Our target is a methylated-DNA-protein-cysteine methyltransferase related protein from Bacillales.

The target sequence: MEDFTERVVTILKEVPAGTVASYGQIARLAGNPRAARQVARVLHSMSRKHGIPWHRIVSAKGEIVIRNGEAAFEQEERLLEEGVPVIAGKRVDMERYKWDPGNDELPPHTR

The starting minibinder: MTRLEVIMKNIFALSDKMERKGFSDKEIDAAVPKFELLMKSAIAGNPNITPEELQRIAEDFVRRQ

The predicted pose of the binder on its target:
Amino acid sequence: MEDFTERVVTILKEVPAGTVASYGQIARLAGNPRAARQVARVLHSMSRKHGIPWHRIVSAKGEIVIRNGEAAFEQEERLLEEGVPVIAGKRVDMERYKWDPGNDELPPHTR
Amino acid sequence: MTRLEVIMKNIFALSDKMERKGFSDKEIDAAVPKFELLMKSAIAGNPNITPEELQRIAEDFVRRQ
């Protein structure tokens, strides 16, 4: 069975371009719904690093919440490049752009 | 395991340990930059550092929290 970190990485790579997911959604899908803040810490630490689509993860309200100003600007730019509008420089329309994976896309133990 | 995955895994471990010891979110958030600096310094001092070597340094930091 994969550990929590491996599950998080796997799920992150499955978030399609043109969609977003919340930190809580990633934590829940990875098997620990209480770990949203931990996921946020990891992704904020990984901001601007290659190979992980950190820019597709926002708050449950659709907000860019990363505190580093250069990273926040880059997140907005990457989302716009993928066709996801960022309203007032901070907010994504979660009703329209939130990733909706089916249950069949989850690892067997993440329900 | 990659160097990046070592860093990720140990931020999770750091967070989890500090939560269990009763540290606040603010205190945990303050610890993460210190861990990041340690990782950055270790890689800068040995650009060929293996993930296993980096993991030992990371584990030591987490253990001391």

Every structure we discuss, and every effect of a sequence change, is computed rather than measured.

We begin with F12N, and compared with the starting design, this binder shows a large loss of predicted affinity. F12, on the binder's first helix, rests against the target's F4, T5, Q38, V39 and V42. With asparagine there, the model finds no reliable way to place the binder. A small polar amide is presumably a poor replacement for a ring covering this mostly hydrophobic patch. The starting design stays as the parent, the best design so far, on which each round builds.

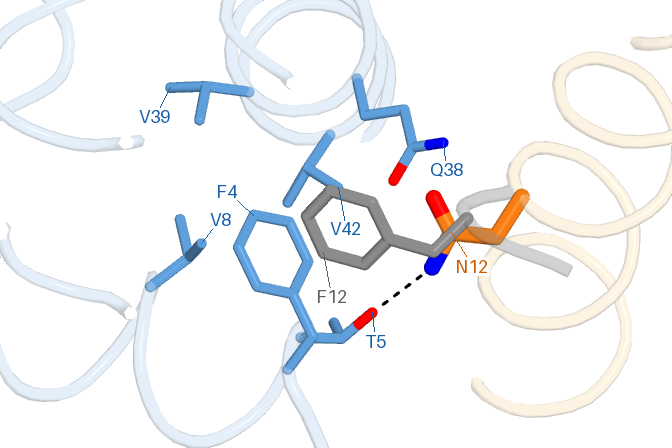
F12N beside the target's F4, T5, Q38, V39 and V42, with the old side chain in gray, the new one in orange and target residues in blue. Here and below, any dashes link polar atoms that lie close in one sampled model; the discussion ignores those that don't recur across predictions.

Next door, in the I11V variant, the modelled bond with the target is weaker than in the parent. Valine still meets the target's R41 and V42, as isoleucine does, but the binder's S15 loses touch with the target's Q38. Being one carbon smaller, valine may fill the space less snugly. We keep isoleucine.

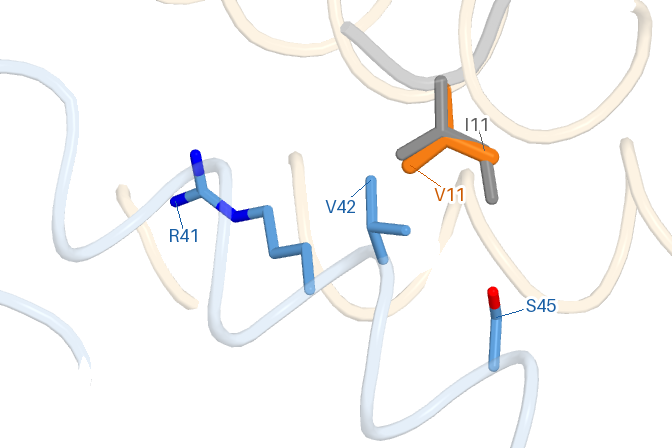
I11V with the target's R41, V42 and S45.

Our model suggests that L4M enhances recognition of the target. Leucine, near the start of the first helix, touches the target's M46, while methionine also reaches I52 in the same loop. Its longer, unbranched side chain probably extends farther into this hydrophobic site. This variant becomes the parent.

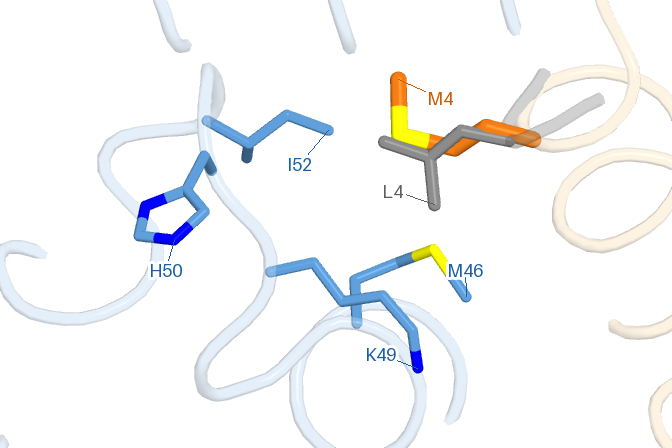
L4M with the target's M46, K49, H50 and I52.

Against that new parent, the binder carrying E19G shows a loss of predicted affinity. Toward the far end of the first helix, the glutamate makes a hydrogen bond to the target's Q38 and a salt bridge with its R41. Glycine makes no lasting contact and may also loosen the helix, so E19 stays.

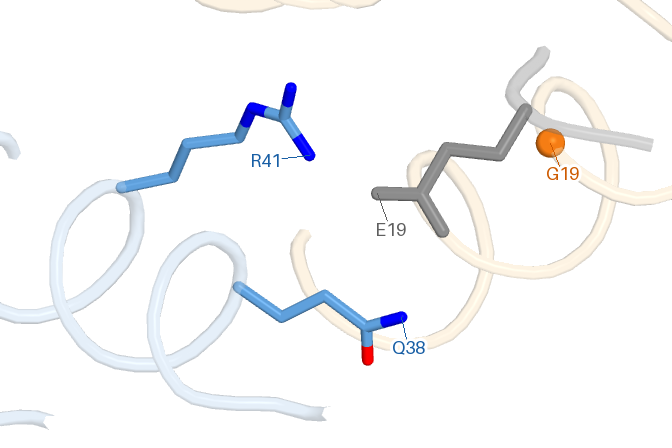
E19G with the target's Q38 and R41.

The following round combines M4E, M8D, F12D and S15G, and the computed bond is far weaker than the parent's. In the parent, the binder's M4, M8 and F12 form a hydrophobic stripe over target residues including V9, V39, V42, M46 and I52, while its S15 touches Q38 and hydrogen-bonds to R41. The variant cannot be docked with confidence. Burying acidic groups on that surface is likely costly, though we cannot apportion the damage among the substitutions. None is kept.

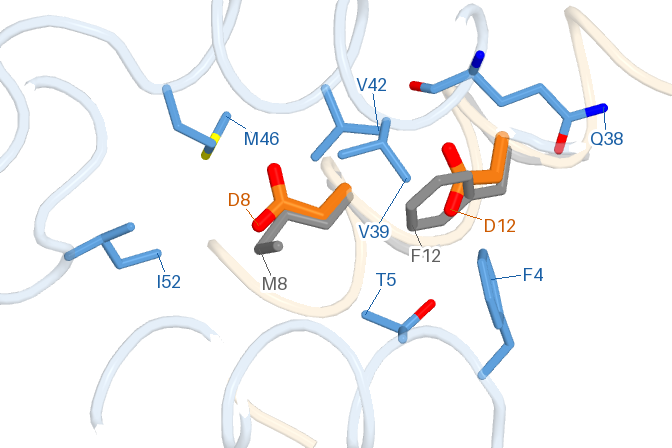
F12D and M8D, laid onto the parent's pose, with the target's F4, T5, V39, V42, M46 and I52.

Turning to the binder's second helix, our model suggests that D25Y severely hinders recognition. The aspartate forms salt bridges with the target's R37 and R41, whereas the tyrosine variant has no trustworthy binding arrangement. A bulky neutral ring seems ill suited to a spot where a negative charge meets arginines. The parent is unchanged.

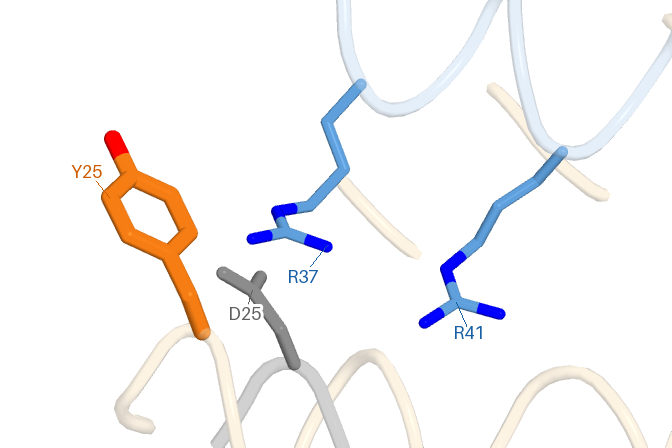
D25Y with the target's R37 and R41.

With F12H, the binder shows a steep drop in predicted affinity relative to the parent. Histidine offers an aromatic ring to the patch around the target's F4, V8, V39 and V42, yet the model again settles on no convincing complex. The ring is smaller and more polar than phenylalanine's, so aromatic character alone is apparently not enough. F12 remains.

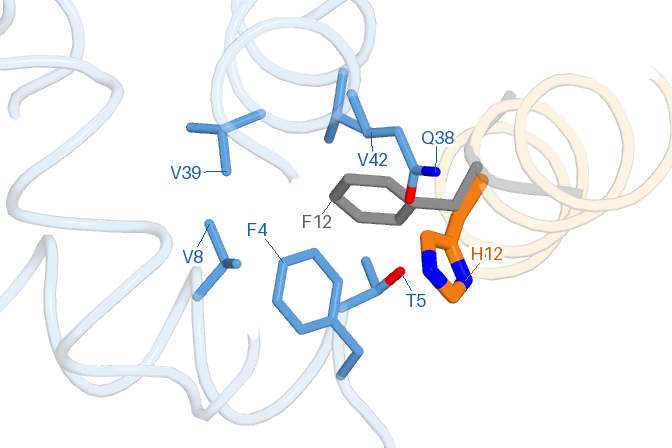
F12H with the target's F4, T5, V8, Q38, V39 and V42.

In the I11N variant, the bond is expected to be weaker than in the parent. Asparagine keeps the contact with the target's V42 but gives up the one with R41. Taken with the valine result, this suggests that the position needs enough nonpolar bulk to lie along the arginine's side chain. We hold on to isoleucine.

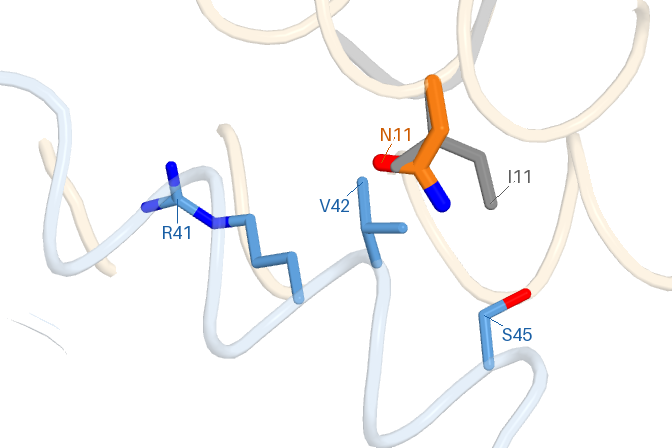
I11N with the target's R41, V42 and S45.

Our model suggests that I7H improves recognition. Isoleucine, on the first helix, leans on the target's M46; histidine instead forms a hydrogen bond with its S45. Elsewhere, the binder's V32 comes into contact with the target's R41. A polar ring plausibly suits this place because a serine hydroxyl is within reach. We carry H7 forward in the new parent.

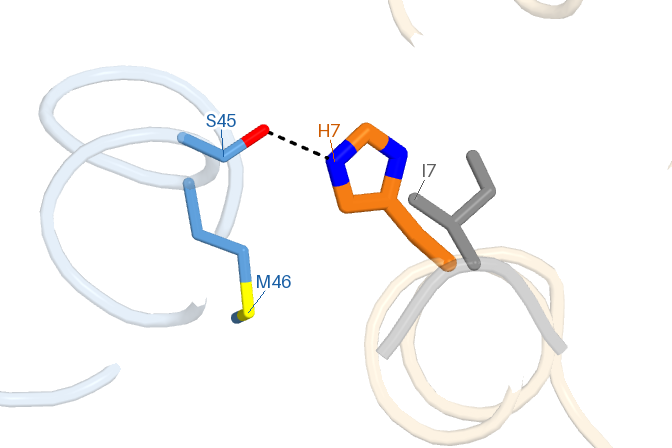
I7H with the target's S45 and M46.

Compared with this parent, the binder carrying D25E shows essentially no change in predicted affinity. Glutamate still lies against the target's R37 and forms a salt bridge with it, although the bridge to R41 is gone. Given what tyrosine does here, negative charge appears to matter more than the exact length of the acid. With nothing gained, we retain aspartate.

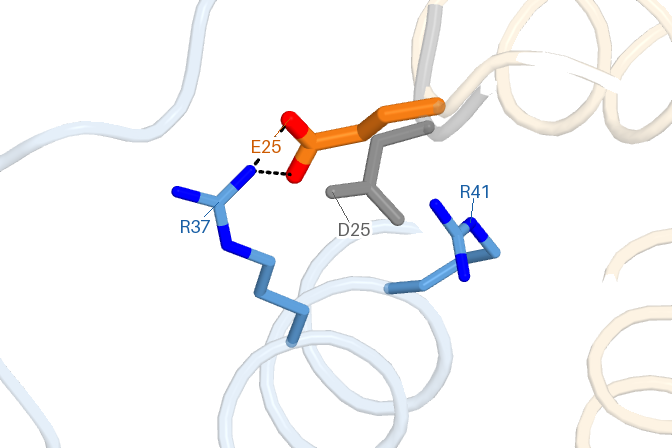
D25E with the target's R37 and R41.

In the E36L variant, the modelled bond is weaker than the parent's. This glutamate on the second helix hydrogen-bonds to the target's S45, which leucine only grazes. The binder's H7 loses its own hydrogen bond to S45 as well. We infer that the serine is better served by polar partners, and leucine is set aside.

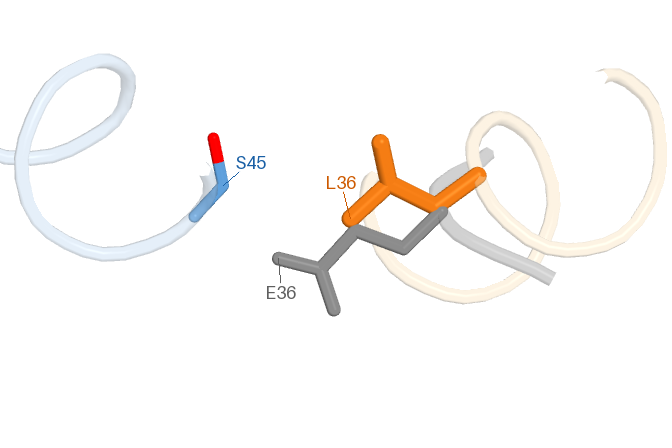
E36L with the target's S45.

Back on the first helix, our model suggests that K9E hinders recognition. In the parent, the lysine only brushes the target's D3 and T5. Glutamate does more, touching the target's M1 and E2 and hydrogen-bonding to the E2 backbone and to T5, but the binder's E36 loses its hydrogen bond to S45. That loss, or repulsion from the target's acidic N-terminus, may outweigh the new contacts. K9 stays.

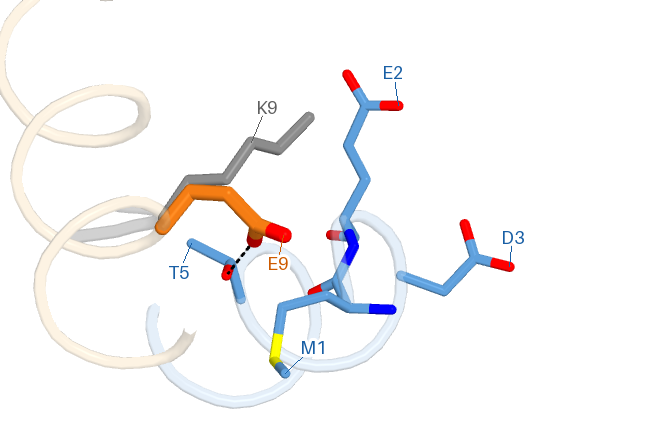
K9E with the target's M1, E2, D3 and T5.

The binder carrying M4Q shows lower predicted affinity than the parent. By now methionine reaches the target's V9, M46, H50 and I52, and glutamine keeps only M46. The binder's H7 gains a contact with M46 and its E19 a salt bridge with R41, evidently without making up the difference. The two side chains are similar in length, so the site seems to want a nonpolar tip as well as reach. We keep methionine.

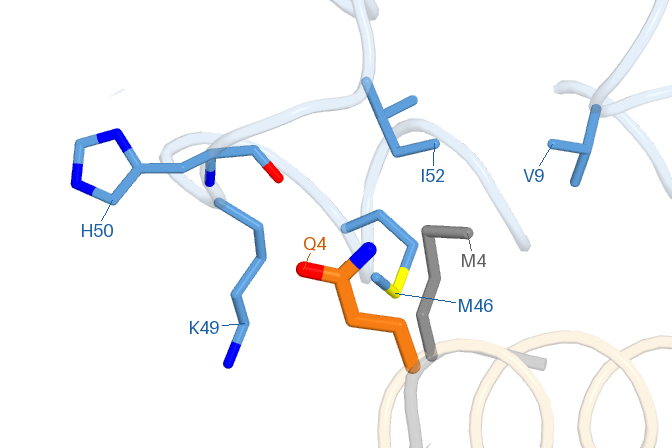
M4Q with the target's V9, M46, H50 and I52.

In the F12W variant, the computed bond is much weaker than in the parent. Tryptophan still touches the target's F4 and Q38 and picks up A35, but it leaves T5, V39 and V42. The larger ring probably cannot seat itself where phenylalanine does, and we discard it.

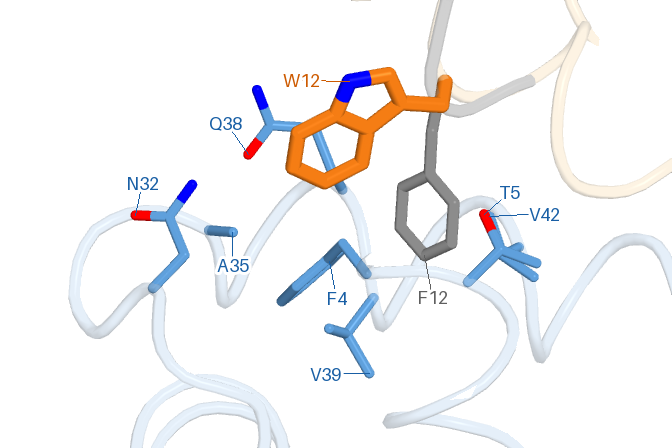
F12W with the target's F4, T5, A35, Q38, V39 and V42.

At the same position, our model suggests that F12M greatly impairs recognition. Methionine holds on to the target's F4, Q38 and V42 but misses T5 and V39, and the hydrogen bond from the binder's E36 to the target's S45 disappears. Hydrophobicity alone does not seem sufficient either. Together, the variants here point to a site that fits a flat, nonpolar ring of phenylalanine's size, so F12 stays.

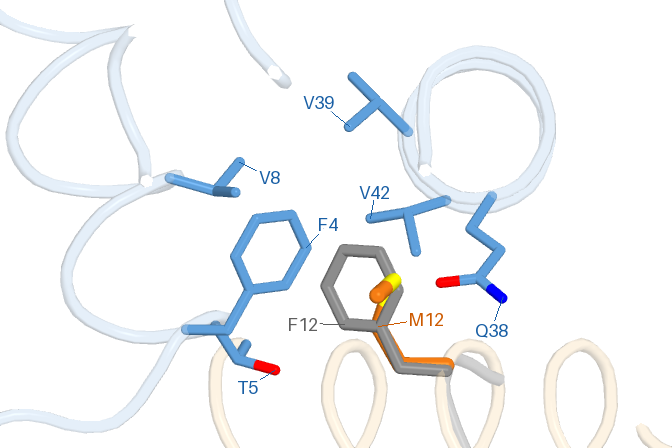
F12M with the target's F4, T5, V8, Q38, V39 and V42.

Relative to the parent, the binder carrying E5H shows a gain in predicted affinity. The glutamate, early in the first helix, hardly reaches the target's T5, whereas histidine settles against it. Meanwhile the binder's H7 gains contact with the target's M46, and its M8 slips off T5. The ring may cover the threonine better, and removing a negative charge near the target's D3 and E6 could also help. This is our new parent.

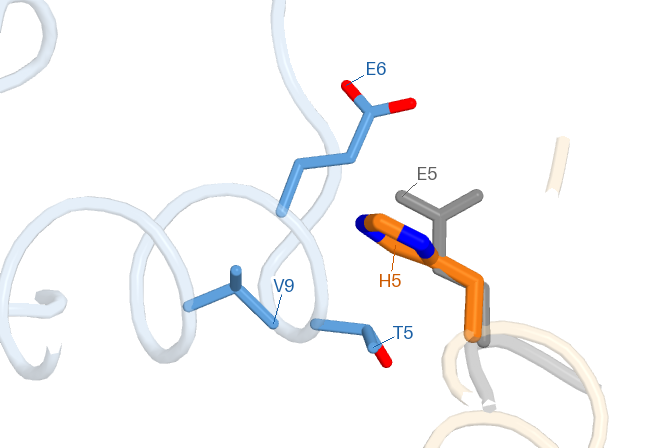
E5H with the target's T5, E6 and V9.

With I11M, S15L, P33A and E36S together, the modelled bond is stronger than in the parent. Methionine keeps isoleucine's contacts with the target's R41 and V42 and adds S45. Leucine touches Q38, as serine does, and also lies along R41. On the second helix, position 33 makes no lasting contact as either proline or alanine, and the new serine at 36 hydrogen-bonds to the backbone of the target's S45.

Elsewhere, the binder's M4 gains contact with the target's H50 and its D16 a hydrogen bond to Q38, while its D25 no longer presses against R37. Fuller nonpolar coverage around R41 is a plausible explanation, and alanine may make a steadier helix than proline, but no substitution is tested alone. All four pass into the parent.

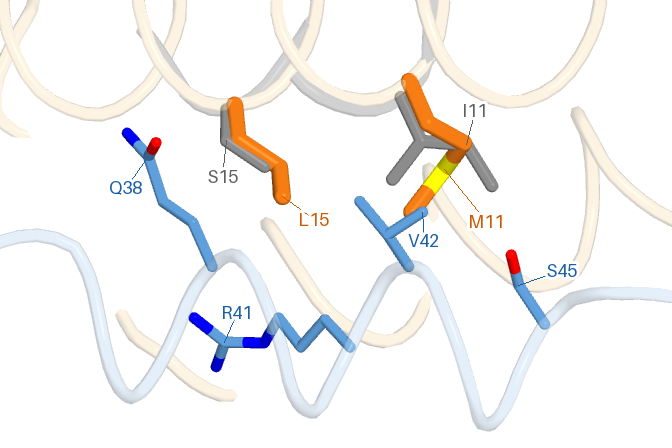
I11M and S15L with the target's Q38, R41, V42 and S45.

Our model suggests that H7I, which restores the starting residue, hinders recognition. Isoleucine touches the target's M46, as histidine does, but cannot hydrogen-bond to S45. Other contacts shift both ways: the binder's K9 gains a salt bridge with the target's D3, for instance, while its M11 leaves R41 and its D16 loses the bond to Q38. Histidine is thus favored in both backgrounds, probably because of its polar link to S45, and we keep it.

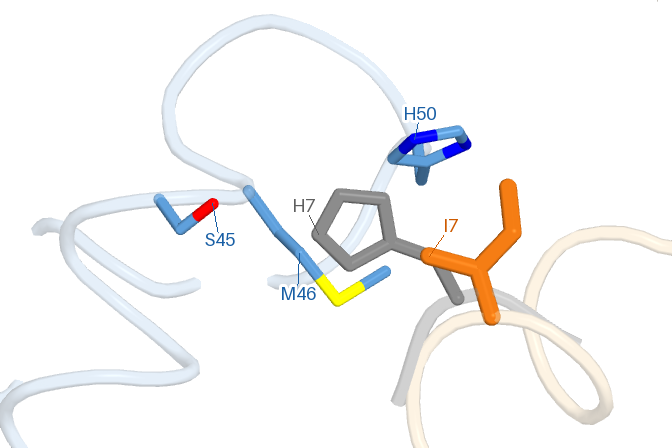
H7I with the target's S45, M46 and H50.

The best design overall is therefore the parent carrying L4M, E5H, I7H, I11M, S15L, P33A and E36S. Its interface is modelled with confidence, and it is predicted to bind far better than the starting design.

Its sequence: MTRMHVHMKNMFALLDKMERKGFSDKEIDAAVAKFSLLMKSAIAGNPNITPEELQRIAEDFVRRQ

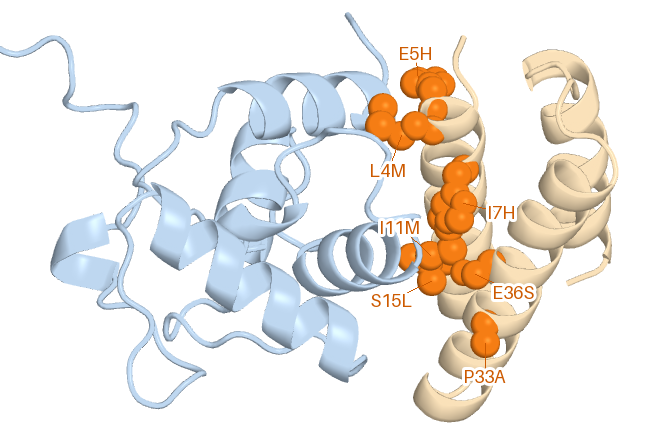
The whole final complex, with the target in pale blue, the binder in pale orange and the side chains that differ from the start as orange spheres.

So what does this target want? The predictions favor a hydrophobic stripe along the binder's first helix, centered on phenylalanine at 12, which fits among the target's F4, T5, V8, Q38, V39 and V42. Methionine at 4 reaches toward the target's M46, H50 and I52, and methionine at 8, never varied alone, covers V9, V42 and M46. Sizeable nonpolar side chains appear to suit 11 and 15, beside the target's R41, although methionine and leucine there are supported only as part of a group.

Around that stripe, the predictions favor matched polar partners: histidine at 5 against the target's T5, histidine at 7 and a hydrogen-bonding residue at 36 for its S45, glutamate at 19 near Q38 and R41, and either acid at 25 facing R37. The binder's D29, left untested, also pairs with R41.

They disfavor every replacement tried for F12, smaller side chains at 11, polar or acidic groups within the stripe, acids at 5 or 9 near the target's acidic N-terminus, and trading the polar partners at 7, 19, 25 or 36 for residues that cannot make the same bonds.